Client: The target is a YlbF family regulator from Bacillota.

Target sequence: MENEQMDIIAMTRKLGAMLQQDDRYTAYHLAKQANDQDEDLQKLIGEFNLKRMELNSEMSKPDKDRDKLTALDGKIKELYGQIMANKNMAVFNNVKNAMDELLSQINMIITMSANGEDPATCSVEHSCGGNCSSCGGCH

Starting minibinder sequence: SMREAIEELARQIEELRDPKAYSAASAFFVAYGLYRAAMAADGEDLDRVLALMNEMARAREAQRRAQ

Structure prediction before any mutation:
């Protein structure tokens, strides 16, 4: 009875509720919390932000100091490496990628449906894990 | 293109203004993208990137007030 009268927006709200019950959603929020509570990581991000603001200030000058820019660039790259090596940041990236993949699959079904594809059978795979012959070439 | 990448960063900055969408890691990645663009851009593109860095600072300020 409800399915016969349910509109697209109501179904989309139900999809949103299902998304919030999905394990990928839970993992994303737990990883976000762990990342935000990692004092060593947040200190590194703070240092990165300070060096980035120093870079912005120097880049805004008409008479830029090239030695200072080179030193800032080196320090920012060093901080980036340290931040990306942090285990909580690595977990966050993994769960964010899984969440992004889920959202991409949802968007693919919607887009293909709007273009006349069969939503029940259309492909939801958005990346080919290195096997290009199944995907029909370059992608 | 450089301009397309810069405008994508602008969109991401606007997303960070929403306290519910904000995460420190996402803000970090946007800030890193701005840094990369500043090192690669010149002329009008550089001016745009520097302006976005100031907008990023305002977005972070809004997050601190919301907490």
């Amino acid at each position: 009875m409800e399915n016969e009268q349910m509109d697209i927006i109501a179904m989309t709200r139900k999809l949103g509720a299902m998304l919030q019950q999905d394990d990928r959603y839970t993992a994303y929020h737990l990883a976000k919390q762990a990342n935000d509570q990692d004092e060593d990581l947040q200190k590194l991000i703070g240092e990165f932000n300070l060096k980035r603001m120093e870079l912005n200030s120097e880049m805004s000058k008409p008479d830029k100091d090239r030695d200072k820019l080179t030193a800032l660039d080196g320090k920012i790259k060093e901080l980036y490496g340290q931040i990306m090596a942090n285990k909580n940041m690595a977990v966050f990236n993994n769960v964010k990628n899984a969440m992004d993949e889920l959202l991409s699959q949802i968007n693919m079904i919607i887009t293909m449906s709007a273009n006349g594809e069969d939503p029940a059978t259309c492909s939801v795979e958005h990346s080919c894990g290195g096997n290009c012959s199944s995907c029909g070439g370059c992608h | 293109s450089m301009r397309e990448a810069i405008e994508e960063l602008a969109r991401q900055i606007e997303e960070l203004r929403d306290p519910k969408a904000y995460s420190a890691a996402s803000a970090f990645f946007v800030a890193y993208g701005l840094y990369r663009a500043a090192m690669a851009a010149d002329g009008e593109d550089l001016d745009r990137v520097l302006a976005l860095m100031n907008e990023m600072a305002r977005a972070r300020e809004a997050q601190r007030r919301a907490q």

Consultant: Every structure and every effect on binding here is a computed estimate, plausible perhaps, but not measured.

Client: Would swapping the starting design for the F28Y variant improve our binder?

Consultant: No, it is predicted to be a large setback. Binder F28, on helix 2, sits among target I45, F48, Y80 and I83, while the tyrosine variant has no reliably modelled binding position. The added hydroxyl probably fits poorly in this hydrophobic pocket, where it would need both room and a hydrogen-bond partner. The start remains the running best.

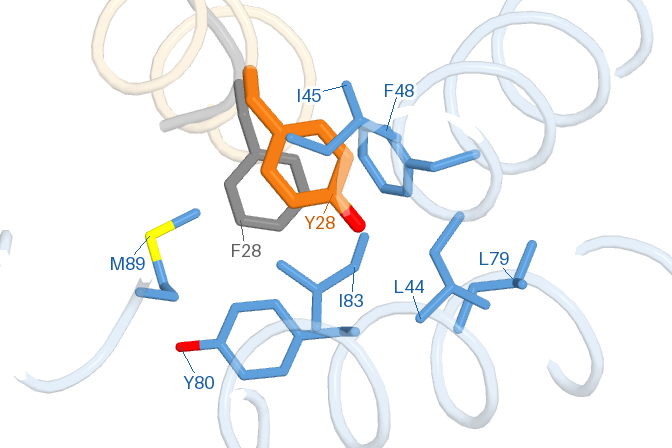
F28Y laid onto the earlier design's pose, with the old side chain gray, the new one orange and target residues, including I45, F48, Y80 and I83, blue. These views use one predicted model apiece and draw its polar contacts as dashes; the description keeps to bonds found in a majority of the models.

Client: Evaluate F28M: better binder, worse binder, or equivalent?

Consultant: A worse binder, by prediction. Methionine reaches the same target residues as phenylalanine, though binder L50 loses touch with target N56. A flexible nonpolar chain seems able to occupy the pocket, but may fill it less well than a rigid ring.

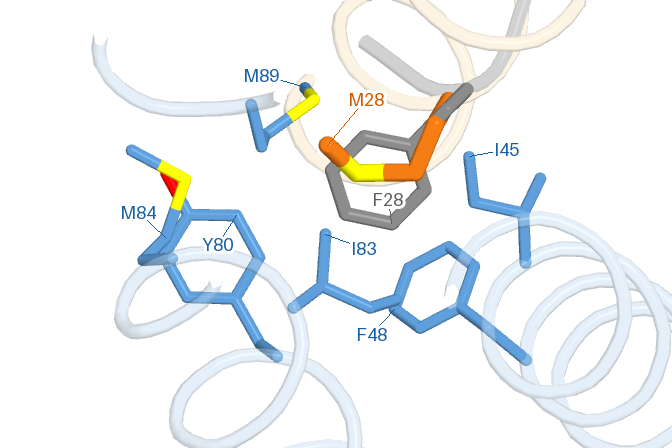
F28M among target I45, F48, Y80 and I83.

Client: After L50A, does binding to the target go down?

Consultant: Yes, predicted binding goes down. Binder L50, on helix 3, rests against target N56 and M59, and alanine keeps neither contact. The hydrogen bond from binder N54 to target N56 also disappears, as does the contact of binder M39 with target L55. Leucine's bulk may therefore help seat its neighbours too.

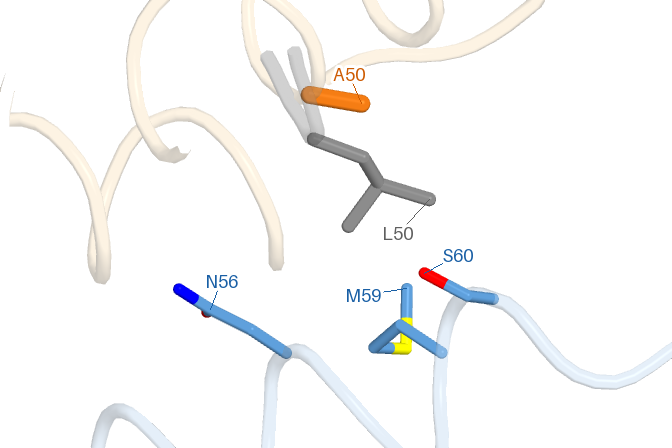
L50A beside target N56, M59 and S60.

Client: Predict the outcome of A24G/Y32F/Y35A on complex formation.

Consultant: Complex formation is predicted to be strongly disfavoured, with no dependable bound arrangement. In the running best, binder A24 grazes target D36 and Q42, and binder Y32 lies against target F48 and Y80. Binder Y35 meets target L55, D73 and I76, hydrogen-bonding to D73. Losing that ring and bond is a plausible cause, but glycine may also loosen helix 2, and the three effects cannot be separated.

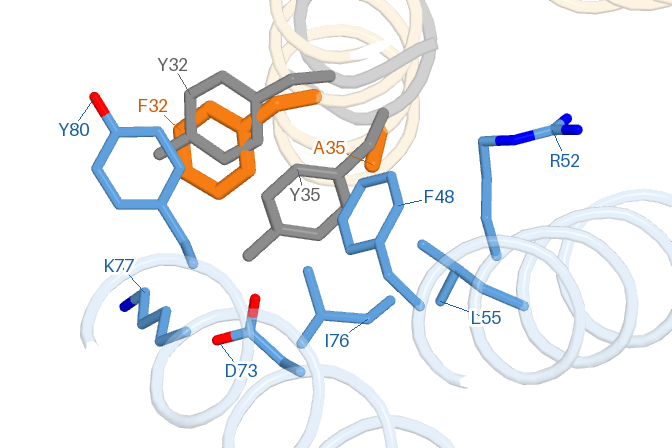
Y32F and Y35A with target F48, L55, D73, I76 and Y80.

Client: Tell me what Y35E does to affinity for the target.

Consultant: It lowers predicted affinity. Glutamate still touches target L55 and I76, but replaces the hydrogen bond to target D73 with a nearby like charge. Elsewhere, binder R36 gains a salt bridge to that aspartate, and binder Y32 and R60 reach target I76 and N49, respectively. Binder F28 and M39, however, part from target I45 and L55. Repulsion and lost packing apparently outweigh the gains.

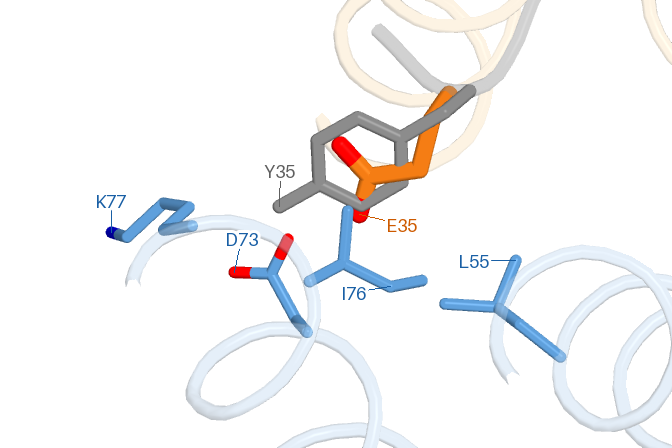
Y35E near target L55, D73, I76 and K77.

Client: Would swapping the running best for the S26T variant improve binding?

Consultant: No, it is predicted to be a lateral change. Binder S26, on helix 2, only brushes target F92 and K96. Threonine, with its extra methyl, settles against that lysine, but the contact seems to add little, so S26 stays.

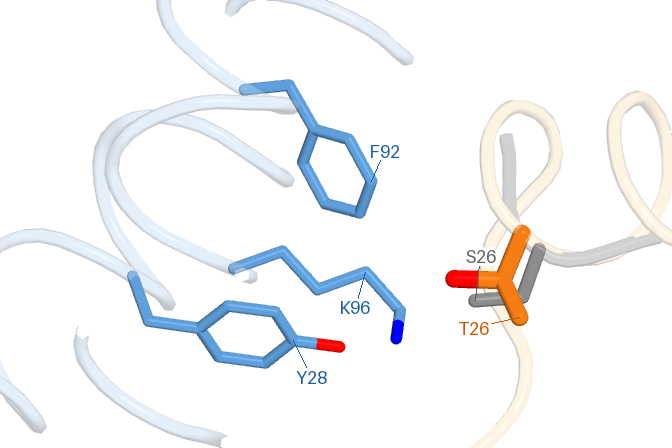
S26T with target Y28, F92 and K96.

Client: Is Y32D a better binder, a worse one, or equivalent?

Consultant: A far worse binder in the prediction, with no trustworthy placement on the target. Binder Y32 normally leans on the rings of target F48 and Y80. Aspartate removes that broad surface and brings a charge that is probably costly to bury beside aromatic side chains.

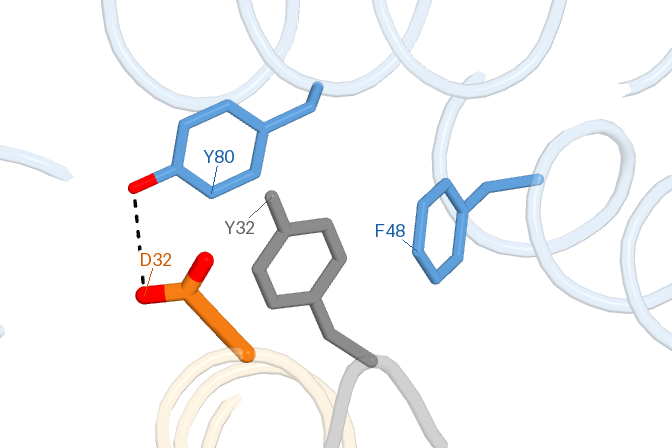
Y32D next to target F48 and Y80.

Client: Does binding go down after A59V?

Consultant: No, it is predicted to go up instead, and this variant becomes the running best. Neither alanine nor valine at this helix 3 position holds a steady target contact. Elsewhere, binder M53 gains contact with target R52 and binder R60 with target N49, while binder L50 leaves target N56. The benefit may be indirect, through a shift in how the helix sits.

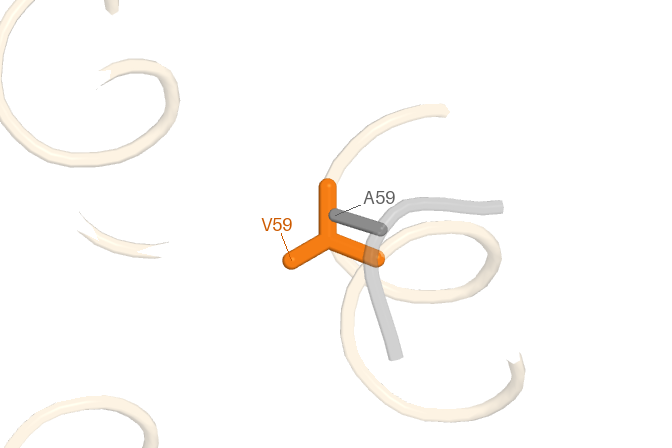
A59V, with no target residue close enough to be drawn.

Client: What is the outcome of S23D/A25F/R60S for complex formation?

Consultant: It is predicted to be disfavoured. Binder loop position 23 touches target K32 either way. At binder position 25, phenylalanine keeps alanine's contacts with target M89 and F92 and adds target N35, D36, L41, Q42 and I45. Yet binder F28 loses target I45, and serine at binder position 60 gives up target N49. The new ring might crowd F28, though no substitution can be blamed alone. More contacts need not mean a better fit.

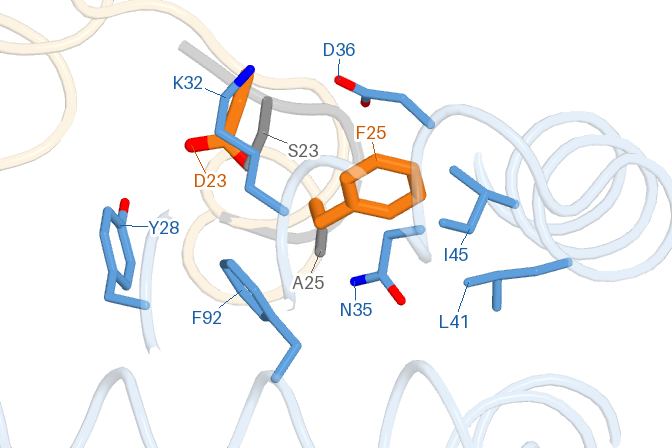
A25F and S23D with target K32, N35, D36, L41, I45 and F92.

Client: Tell me what A57D does to affinity.

Consultant: It raises predicted affinity, so A57D joins A59V in the running best. On helix 3, aspartate retains alanine's contact with target M53 and adds a salt bridge to target R52. Pairing with that positive charge while preserving the packing probably explains the gain.

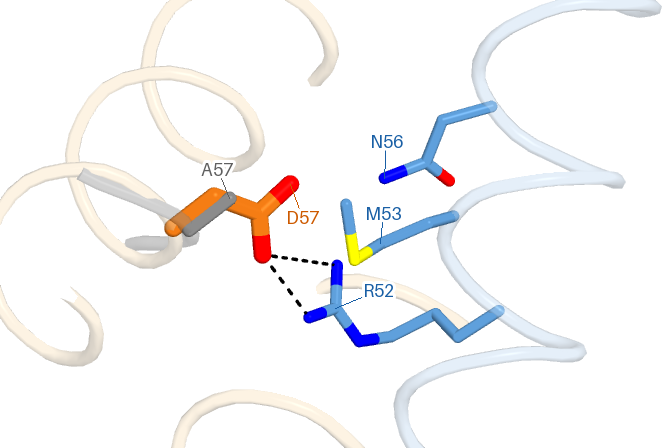
A57D beside target R52, M53 and N56.

Client: Would moving to the F28D/L50D/D57S variant be an improvement?

Consultant: No, a large predicted setback, leaving no convincing model of the complex. In the running best, binder F28 nestles among target F48, Y80, I83 and M89, binder L50 meets target M59, and binder D57 pairs with target R52. The variant puts charges at two hydrophobic sites and removes the acid from the salt bridge. Each could hurt, but their shares are unknown.

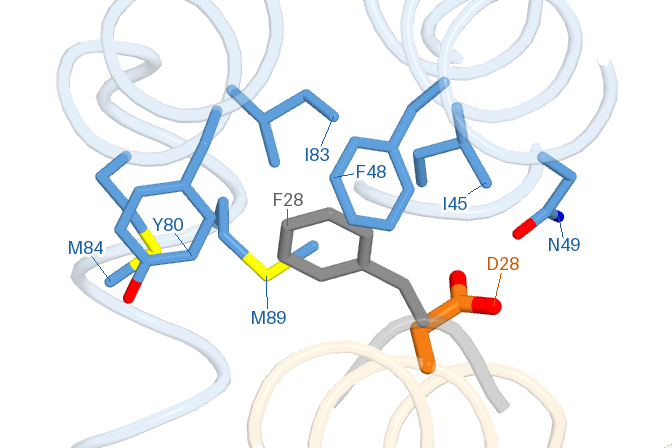
F28D among target I45, F48, Y80, I83 and M89.

Client: Evaluate binder M53F: better, worse, or equivalent?

Consultant: Equivalent, as modelled. This helix 3 methionine lies against target N56. Phenylalanine contacts both N56 and R52 of the target, and binder A24 picks up target I45. The extra contacts bring no clear advantage, so methionine stays.

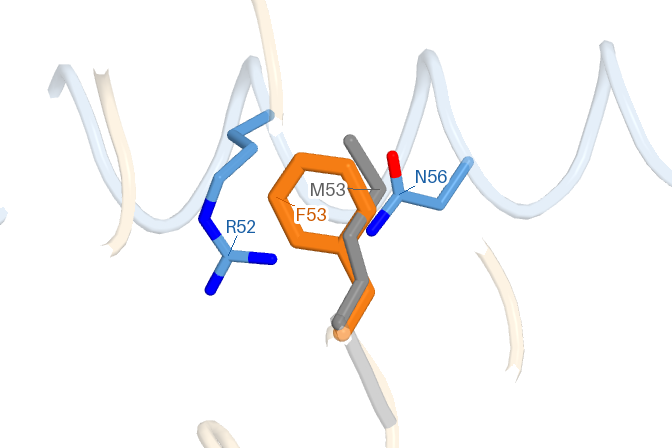
Binder M53F with target R52 and N56.

Client: After K20G/A21L/R60I, does binding drop?

Consultant: No, it is expected to stay level. In the binder loop, position 20 loses its backbone hydrogen bond to target K32, and position 21 trades a faint touch on target K32 for one on target Y28. R60I weakens contact with target N49 but removes a positive charge near target R52. Binder A24 gains target I45, while binder A31 loses target F48. These effects may cancel, and the substitutions are not kept.

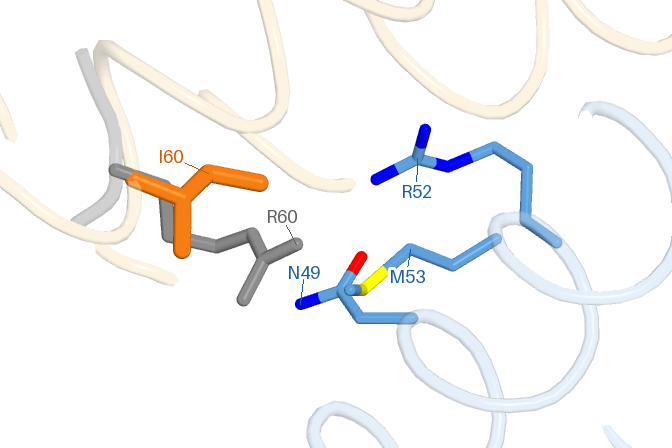
R60I near target N49, R52 and M53.

Client: Predict the effect of M39I on complex formation.

Consultant: It is predicted to leave complex formation essentially unaffected. In the running best, binder M39 on helix 2 only skims target L55, M59 and D73, and isoleucine skims just D73. So marginal a contact probably leaves little to lose. M39 is retained.

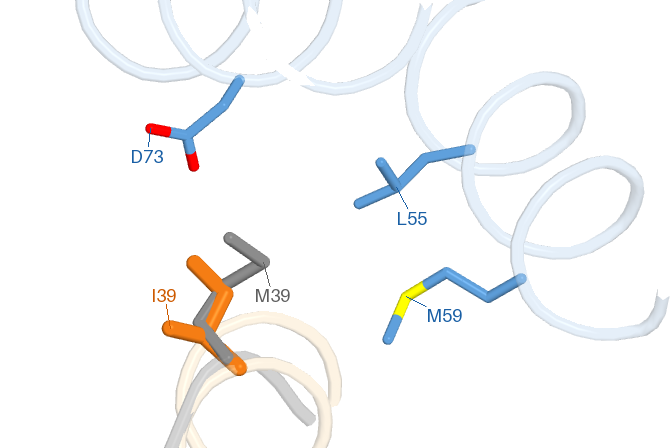
M39I with target L55, M59 and D73.

Client: What does F29I/A31G/A37L do to affinity?

Consultant: It raises computed affinity, and all three helix 2 substitutions enter the running best. Binder F29 contacts target M84, M89, F92 and N93, whereas isoleucine contacts target M89 and K96. Glycine at binder position 31 only grazes target F48 and R52, where alanine sits firmly, and binder position 37 has no lasting target contact either way. Binder Y35 gains packing against target D73. Smaller side chains might let the helix settle differently, but the contacts do not reveal which substitution helps.

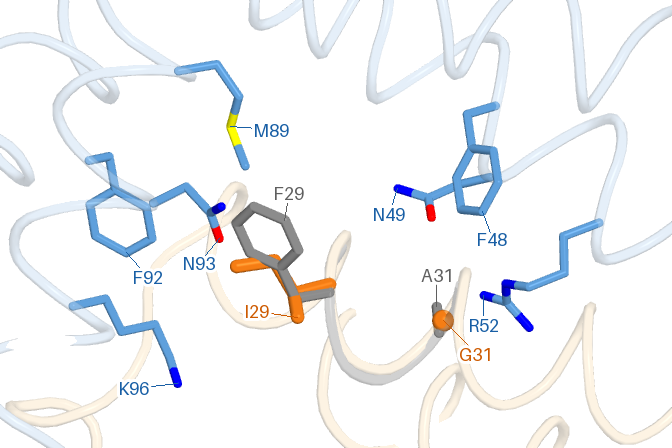
F29I and A31G with target F48, R52, M89, F92, N93 and K96.

Client: Would replacing the running best with the N54S variant help?

Consultant: No, the prediction is a lateral change. Both asparagine and serine at this helix 3 position hydrogen-bond to target N56, which suggests that either small polar side chain can serve. Binder N54 stays.

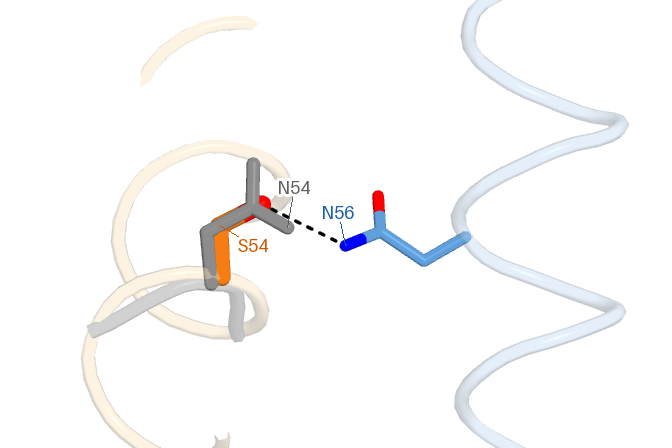
N54S beside target N56.

Client: Evaluate Y22E/Y35R/N54H: better binder, worse binder, or equivalent?

Consultant: A far worse binder by prediction, with its position on the target unresolved. All three original binder residues make hydrogen bonds: Y22 through its loop backbone to target K32, Y35 to target D73, and N54 to target N56. Arginine could in principle pair with target D73, but may not reproduce the ring's fit against target L55 and I76. The other substitutions could also be responsible.

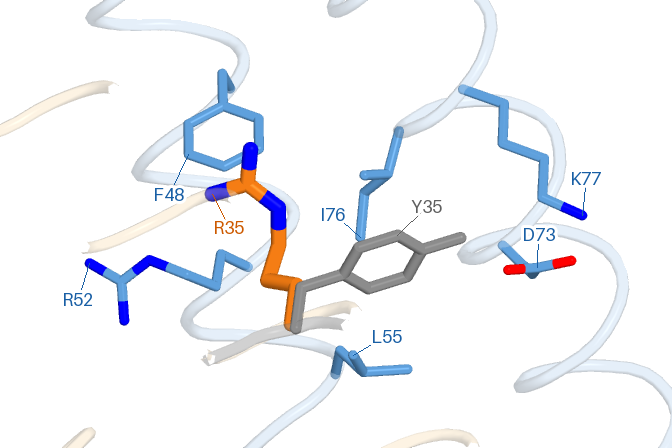
Y35R laid onto the earlier design's pose, with target R52, L55, D73 and I76.

Client: Which design ranks best overall?

Consultant: The one carrying F29I/A31G/A37L/A57D/A59V. It is predicted to bind far better than the start, and its interface is modelled with confidence.

Final sequence: SMREAIEELARQIEELRDPKAYSAASAFIVGYGLYRLAMAADGEDLDRVLALMNEMDRVREAQRRAQ

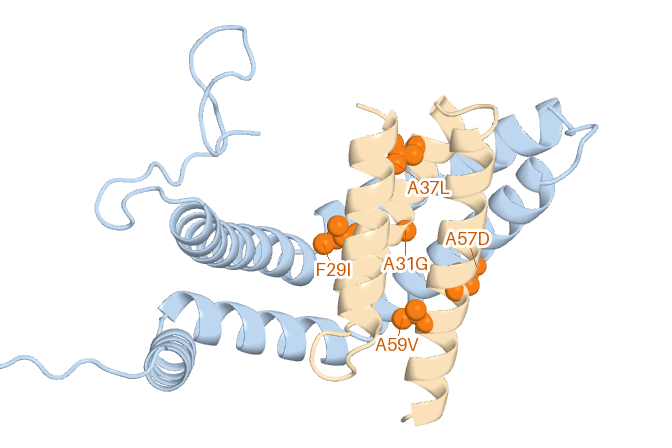
The whole final complex, with the target pale blue, the binder pale orange and side chains that differ from the start as orange spheres.

Client: What does this target want from a binder?

Consultant: The predictions favour an aromatic face on binder helix 2: F28 in the pocket of target I45, F48, Y80 and I83, Y32 against target F48 and Y80, and Y35 lying on target L55 and I76 while hydrogen-bonding to target D73. On binder helix 3, they favour leucine at 50 against target M59 and aspartate at 57 opposite target R52. Binder V59 appears to help indirectly, while I29, G31 and L37 are supported only as a set. Binder positions 26, 39, 53 and 54 each tolerate a side chain of similar character.

The predictions argue against tyrosine or methionine at binder position 28, an acid at 32 or 35, and trimming 50 to alanine. They favour keeping those hydrophobic anchors intact and adding a complementary charge beside them.